Minibinder design against a Thermaceae glutaredoxin

Target sequence: MIRVYGLTGCGPCEVVKLFLKQKNLPFEFLDVQESPEARQKVLEMVGTLTAGVVLEVNGEPIALSGVSIPKLEAWYQEYLRRWRT

Starting 76-residue binder: SEIKIIFSELVIEVEDGIVRIKIGGKEIARFPKEEAEEKEEEIKEKIRQNASPREAEDHMLRIDFFIYRVREERNQ

A model of the two together, with the target as the first chain:
């Protein structure tokens, strides 16, 4: 299960969601401003709320302090290696 | 929720194989879809000229994804 932690309407967050949709990967989006539970999980996983967008797969978080297509593609290749194949 | 940061909306329209990019309703670029990769830097410069630095960073990322998707479609 993929979870995306970020802010509704944030440009980088939107691109992460679009990228996952392009790859046909189901995900859950969690708004850290509207959800105290999501906010607390980000603090527990990465220790800060300023890390940008956080992607979590099966409990393993990656903070994307700068979203870019090359970073997302690299993440996707590792995802395939570890969890899809 | 009461933070009023006004971002000019970036719109990417594709019609009859022609891409039109608009910021705040103003068309800033027009090109054939097949030329998107070649036009990358031109499009980004137009975005810098038509948006604040903060808005431009977000818009350029959306352009990066658009070009990525065009490339994916061509390779499939």
């Amino acid at each position: 299960m993929i979870r995306v932690y970020g802010l509704t309407g944030c440009g980088p967050c939107e691109v992460v969601k679009l990228f996952l949709k392009q790859k046909n990967l189901p995900f859950e989006f969690l708004d850290v401003q509207e959800s105290p539970e999501a906010r607390q999980k980000v603090l527990e996983m990465v220790g800060t709320l300023t890390a940008g967008v956080v992607l979590e797969v099966n409990g393993e978080p990656i903070a994307l302090s700068g979203v870019s297509i090359p970073k997302l593609e690299a993440w996707y290749q590792e995802y395939l290696r570890r969890w899809r194949t | 929720s009461e933070i009023k940061i006004i971002f000019s909306e970036l719109v990417i329209e594709v019609e009859d194989g022609i891409v039109r990019i608009k910021i705040g309703g103003k068309e800033i670029a027009r090109f054939p879809k097949e030329e998107a990769e070649e036009k990358e830097e031109e499009i980004k410069e137009k975005i810098r000229q038509n948006a604040s630095p903060r808005e431009a960073e977000d818009h350029m990322l959306r352009i990066d994804f658009f070009i990525y998707r065009v490339r994916e479609e061509r390779n499939q």

The site on the glutaredoxin comprises helical residues Gly11, Pro12, Glu14, Val15, Leu18, Phe19, Gln22, Lys23, Ile69 and Glu73, and loop residues Gly9, Cys10, Val67 and Ser68. All structures here are predicted, and every binding outcome is computed from them rather than measured.

The binder meets this site with its second helix. Its Leu61 rests on target Pro12, Val15 and Val67, and its Phe65 on target Leu18, Phe19, Gln22 and Ile69. Binder Tyr68 lies against target Phe19 and Ile69 and hydrogen-bonds to Lys23 and Glu73. Binder Arg69 touches target Gln22, and binder Glu72 forms a salt bridge with target Lys23. Each mutant carries edits to the binder and is compared with the current lead, initially the starting design.

Phe65Met, Tyr68Glu and Glu72Gln are together predicted to weaken binding greatly. No reliable pose emerges, so the new contacts are unknown. The edits remove the rings covering target Phe19 and Ile69 and the charge paired with target Lys23, and any of these losses could matter.

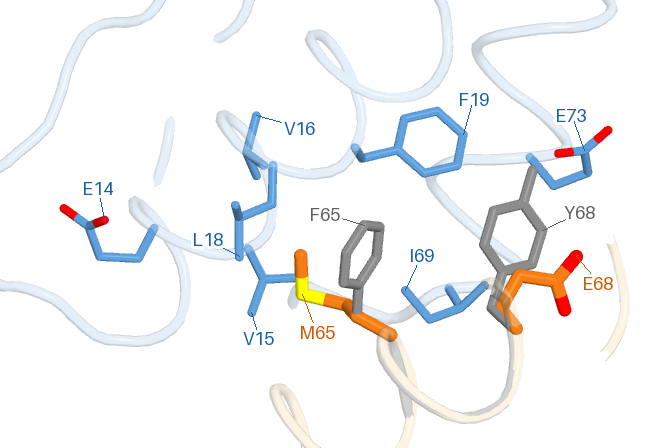
Phe65Met and Tyr68Glu overlaid on the earlier pose near target Leu18, Phe19, Ile69 and Glu73, with old side chains gray, new ones orange and target residues blue. The close-ups each come from a single predicted structure, whose polar contacts are dashed; only those that persist from model to model count as bonds in the text.

A mutant with Val11Glu, Glu34Arg and Leu61Tyr is predicted to bind far more weakly. Its placement is also uncertain. Only Leu61 has steady target contacts beforehand, and tyrosine may be too bulky or polar for its nonpolar patch, though an effect of the other edits on the fold is possible.

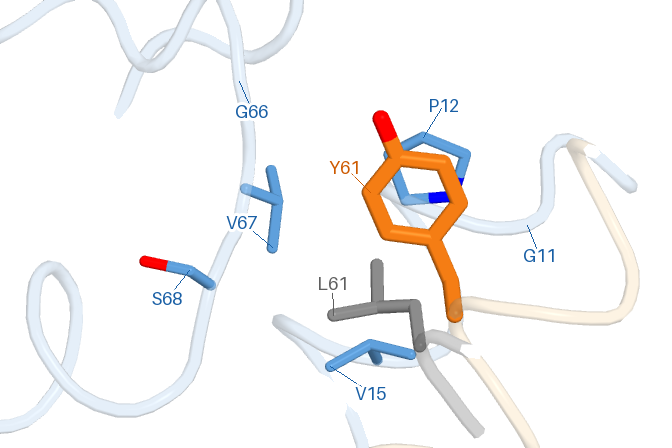
Leu61Tyr beside target Pro12, Val15 and Val67.

Combining Asp58Met, Leu61Ala and Asp64Leu sharply weakens predicted binding. The model cannot settle on a pose. Both aspartates only graze the target, whereas alanine at 61 probably leaves target Pro12, Val15 and Val67 poorly covered.

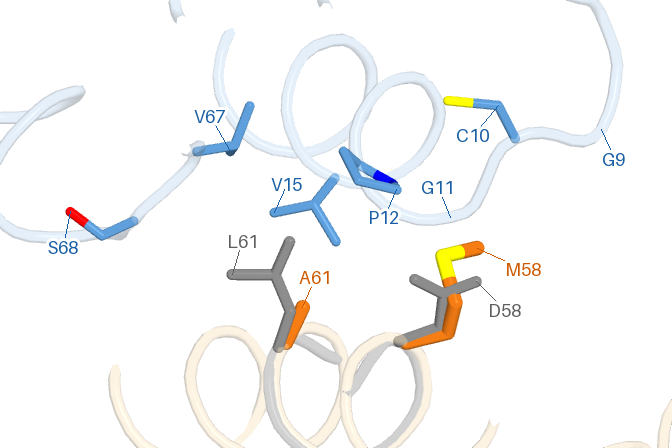
Leu61Ala and Asp58Met overlaid on the earlier pose near target Gly11, Pro12, Val15 and Val67.

With Asp58Gln, Leu61Ala and Arg69Lys, binding is again expected to weaken greatly. There is no dependable pose to inspect. Leu61Ala recurs with different partners, which makes the lost leucine a likely cause without isolating it.

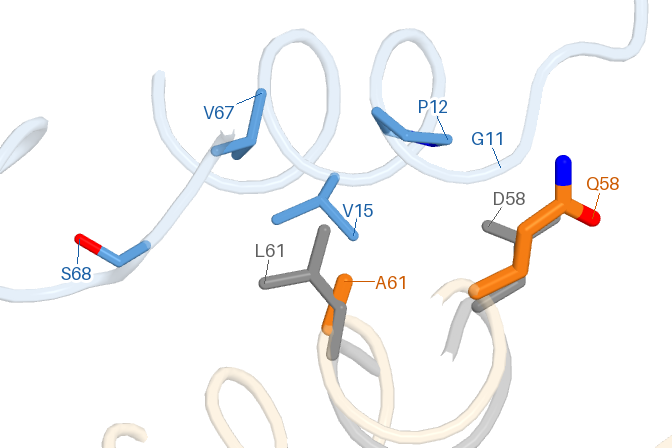
Leu61Ala and Asp58Gln near target Gly11, Pro12, Val15 and Val67.

Lys33Ala, Ile43Val and Arg62Phe are together predicted to strengthen binding greatly, and this mutant becomes the current lead. Where Arg62 only brushes target Val15, Phe62 lies across Gly11, Glu14, Val15 and Leu18. The binder's unedited Phe7, on its first strand, also gains contact with target Cys10, Gly11 and Glu14. Glycine leaves room for a flat ring, and valine and leucine offer nonpolar surface, so broader packing plausibly explains the gain. Positions 33 and 43, on the first helix, make no steady target contact but could contribute indirectly.

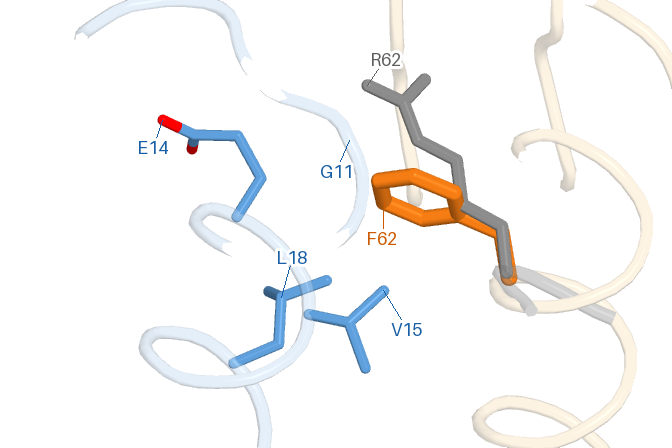
Arg62Phe with target Gly11, Glu14, Val15 and Leu18.

Ser8Lys, Glu45Arg and Glu55Phe leave predicted binding essentially unchanged, and the current lead stays. Lys8, in a binder loop, newly grazes target Gly9, while positions 45 and 55 have no steady target contact. Binder Asp58 settles against target Gly11, but binder Phe7 loses target Glu14, and these small shifts may cancel.

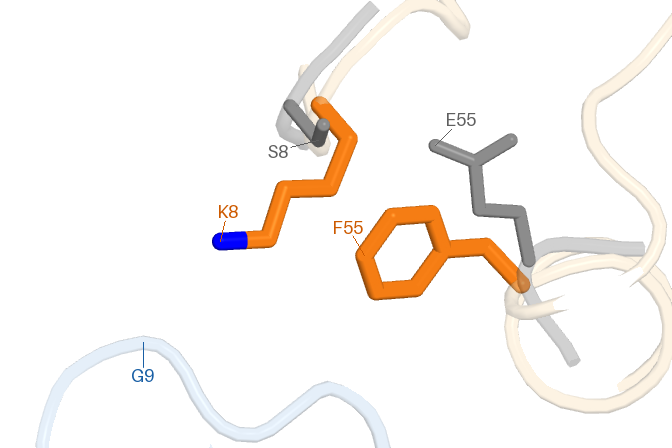
Ser8Lys and Glu55Phe, with target Gly9.

The mutant carrying Glu2Asn, Ser8Lys and Lys39Arg is predicted to strengthen binding and takes over as the current lead. Lys8 again just reaches target Gly9, and positions 2 and 39 stay off the interface. The contacts do not explain the gain, especially as Ser8Lys also appears in the preceding, neutral mutant.

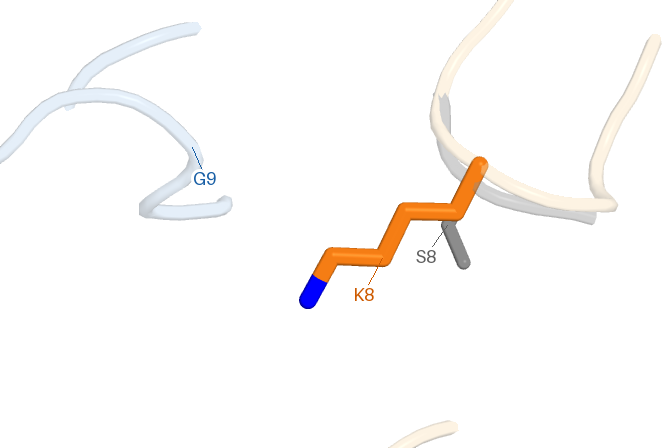
Ser8Lys near target Gly9.

Predicted binding holds about level with Lys8Arg, Tyr68Met and Arg69Ile, which are not carried forward. Arg8 adds a hydrogen bond to the backbone of target Gly9. Met68 gives up the tyrosine's bonds to target Lys23 and Glu73 but keeps Phe19 and Ile69 covered and reaches Gln22. The binder's new isoleucine touches target Gln22 without the hydrogen bond that Arg69 makes in the current lead. These polar bonds thus seem dispensable when packing survives, although Arg8 may compensate.

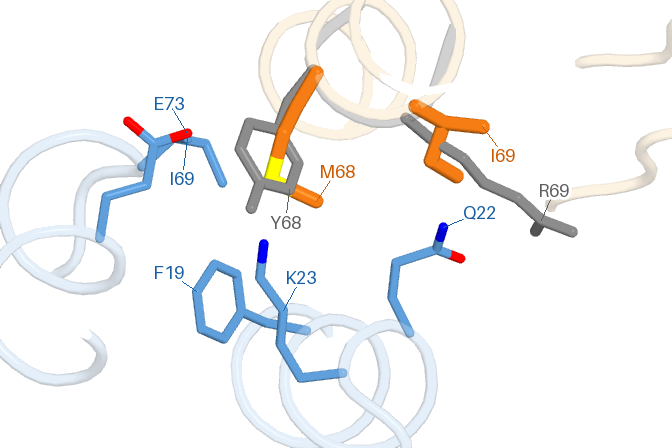
Tyr68Met and Arg69Ile with target Phe19, Gln22, Lys23, Ile69 and Glu73.

Phe7Val, Asp58Glu and Tyr68Gln are predicted to weaken binding severely. Val7 loses the ring's hold on target Cys10, Gly11 and Glu14. Gln68 retains only target Ile69, leaving Phe19, Lys23 and Glu73, and binder Glu72 ends up near the like-charged target Glu73. Glu58 does rest on target Gly11, but that apparently cannot offset lost packing at both ends of the site.

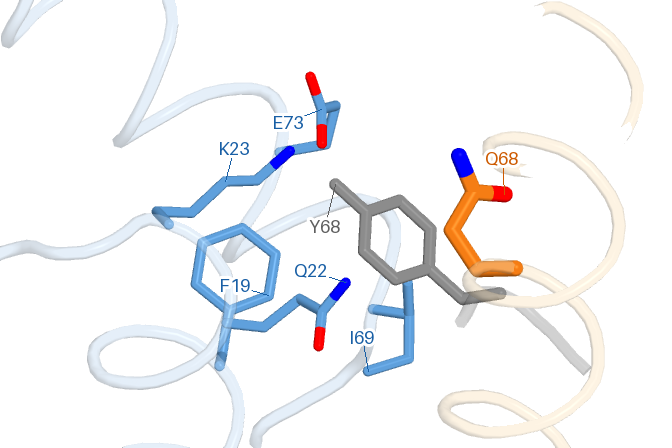
Tyr68Gln with target Phe19, Lys23, Ile69 and Glu73.

Binding is expected to weaken with Asp58Ile, Phe65Leu and Tyr68Asp. Ile58 only skims target Gly11, and Leu65 trades target Gln22 for Val15. Asp68 loses target Phe19 and the tyrosine's hydrogen bonds, and both it and binder Glu72 sit close to target Glu73, where repulsion is likely. Binder Arg69 also loses its bond to target Gln22.

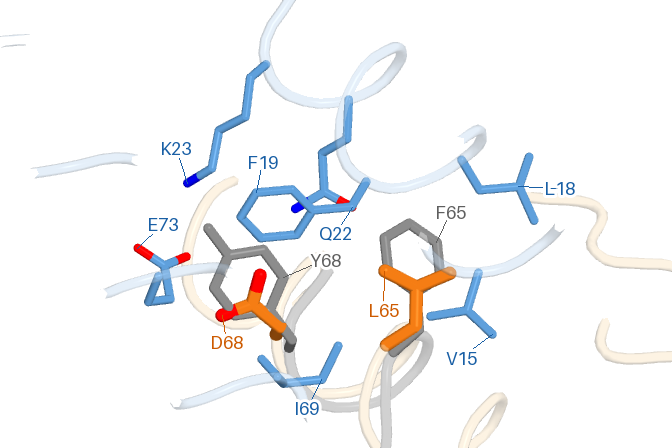
Phe65Leu and Tyr68Asp with target Val15, Phe19, Gln22, Ile69 and Glu73.

For Leu61Trp, Asp64Phe and Tyr68Met, the prediction is much weaker binding. No trustworthy pose is found. Since Met68 is tolerated in an earlier mutant, suspicion falls on the new rings, which may crowd the surface around target Pro12, Val67 and Ile69.

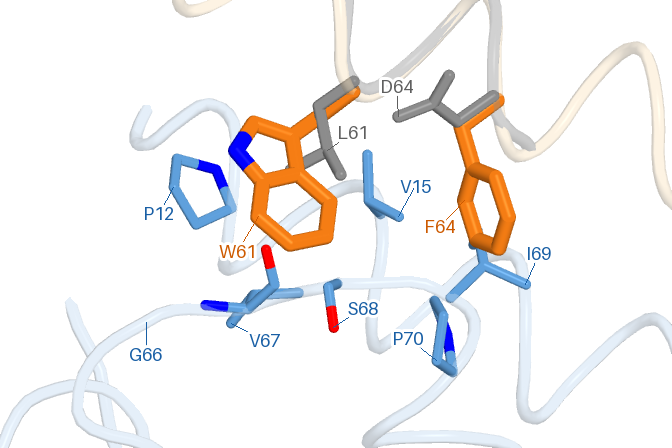
Leu61Trp and Asp64Phe overlaid on the earlier pose near target Pro12, Val15, Val67 and Ile69.

Phe7Leu, Phe65Tyr and Arg69Gln bring a steep fall in predicted binding. Leu7 keeps target Gly11 but loses Cys10 and Glu14. Tyr65 adds hydrogen bonds to target Gln22 and the Leu18 backbone, while Gln69 touches Gln22 without bonding and binder Tyr68 no longer leans on target Lys23. The new bonds evidently fail to make up for the other changes, perhaps because burying a hydroxyl has its own cost.

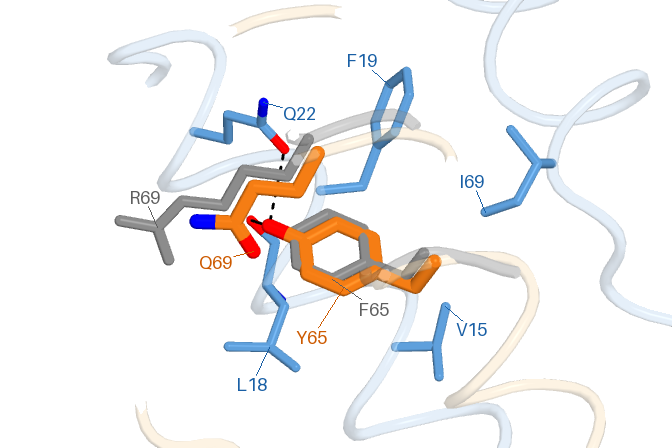
Phe65Tyr and Arg69Gln with target Leu18, Phe19, Gln22 and Ile69.

The edits Ile5Val, Asp58Glu and Phe65Ile are predicted to weaken binding by a wide margin. Val5, on the first strand, loses a faint contact with target Leu18, and Glu58 bonds to the backbone of target Gly11. Ile65 shifts from target Gln22 to Val15, and binder Arg69 loses its bond to Gln22. Isoleucine may fill the space less well than a ring, but the contacts hardly account for so large a drop.

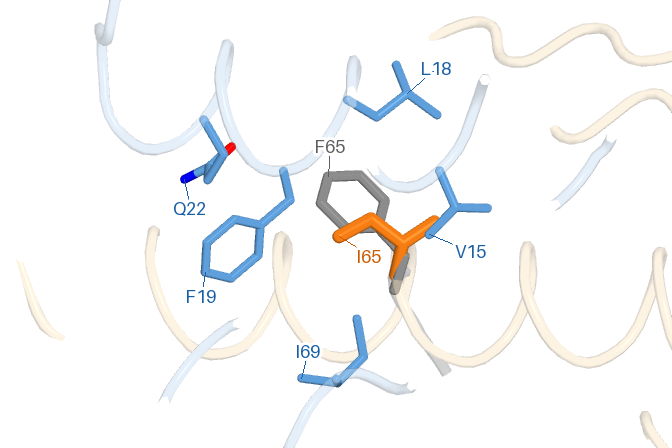
Phe65Ile with target Val15, Leu18, Phe19, Gln22 and Ile69.

Phe62Leu, Phe65Ser and Glu72Lys weaken modelled binding. Leu62 lets go of target Gly11 and Leu18, Ser65 touches only target Val15, and Lys72 replaces the salt bridge with a like charge beside target Lys23. Binder Ile5 gains packing on target Leu18, and binder Phe7 and Lys8 engage target Gly9, which may cushion the loss.

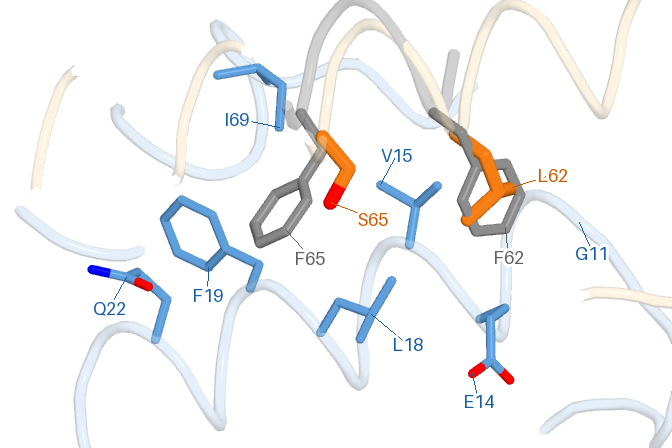
Phe62Leu and Phe65Ser with target Gly11, Val15, Leu18, Phe19 and Ile69.

Far weaker binding is predicted for Phe7Val, Lys8Thr and Leu61Val. The pose becomes too uncertain to read. All the new side chains are shorter, and the valines probably cannot reach the surfaces around target Cys10 and Pro12 that Phe7 and Leu61 cover.

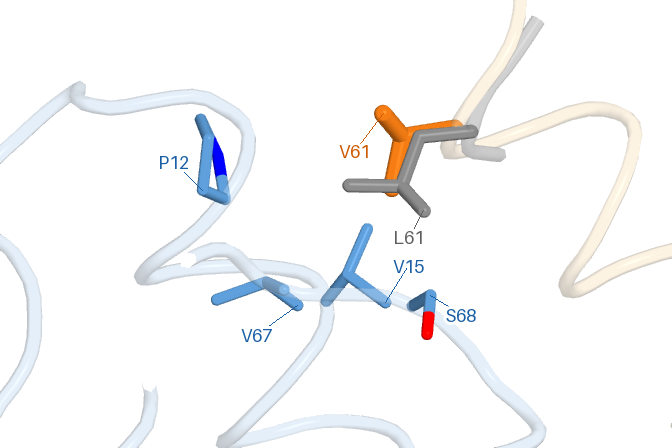
Leu61Val near target Pro12, Val15 and Val67.

Leu61His, Arg69Leu and Glu72Leu are predicted to weaken binding. His61 keeps target Pro12 and Val15 but misses Val67, Leu69 cannot hydrogen-bond to target Gln22, and Leu72 forfeits the salt bridge to target Lys23. Fresh contacts from the binder to target Gly9 and Gly11 apparently do not repay these losses.

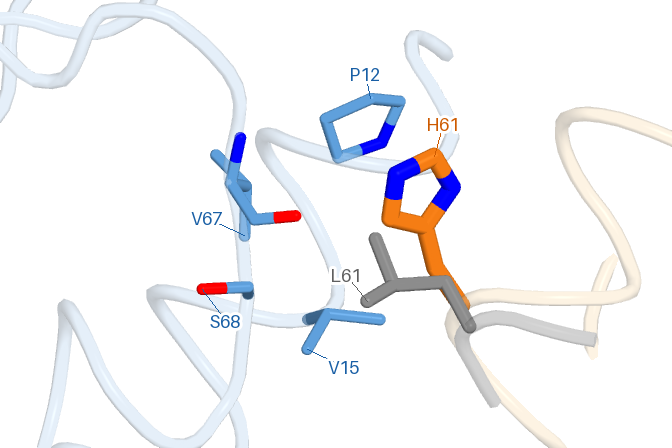
Leu61His with target Pro12, Val15 and Val67.

The best design overall is the Glu2Asn, Ser8Lys and Lys39Arg mutant, which inherits Lys33Ala, Ile43Val and Arg62Phe. Its interface is confidently modelled, and it is predicted to bind far more strongly than the starting design.

Final sequence: SNIKIIFKELVIEVEDGIVRIKIGGKEIARFPAEEAEEREEEVKEKIRQNASPREAEDHMLFIDFFIYRVREERNQ

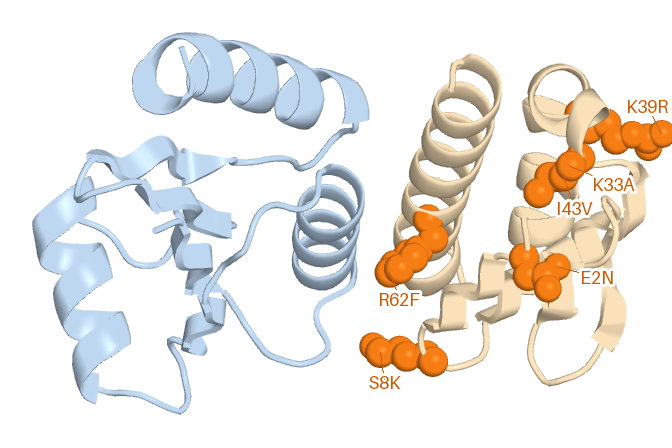
The final complex, with the target pale blue, the binder pale orange and side chains that differ from the start as orange spheres.

For this target, the predictions favor broad nonpolar packing, though every mutant combines edits and individual roles are inferred. They favor phenylalanine at binder positions 7 and 62, around target Gly11 and Glu14, and at 65, against target Leu18, Phe19 and Ile69. Position 61 does best with leucine on target Pro12, Val15 and Val67. Position 68 appears to need a large, mostly nonpolar side chain covering target Phe19, such as tyrosine or methionine. At the edge, glutamate at 72 complements target Lys23, while Arg69 seems more replaceable. The predictions argue against shrinking the phenylalanines, putting smaller or bulkier residues at 61, placing like charges beside target Lys23 or Glu73, and trading packing for extra hydrogen bonds.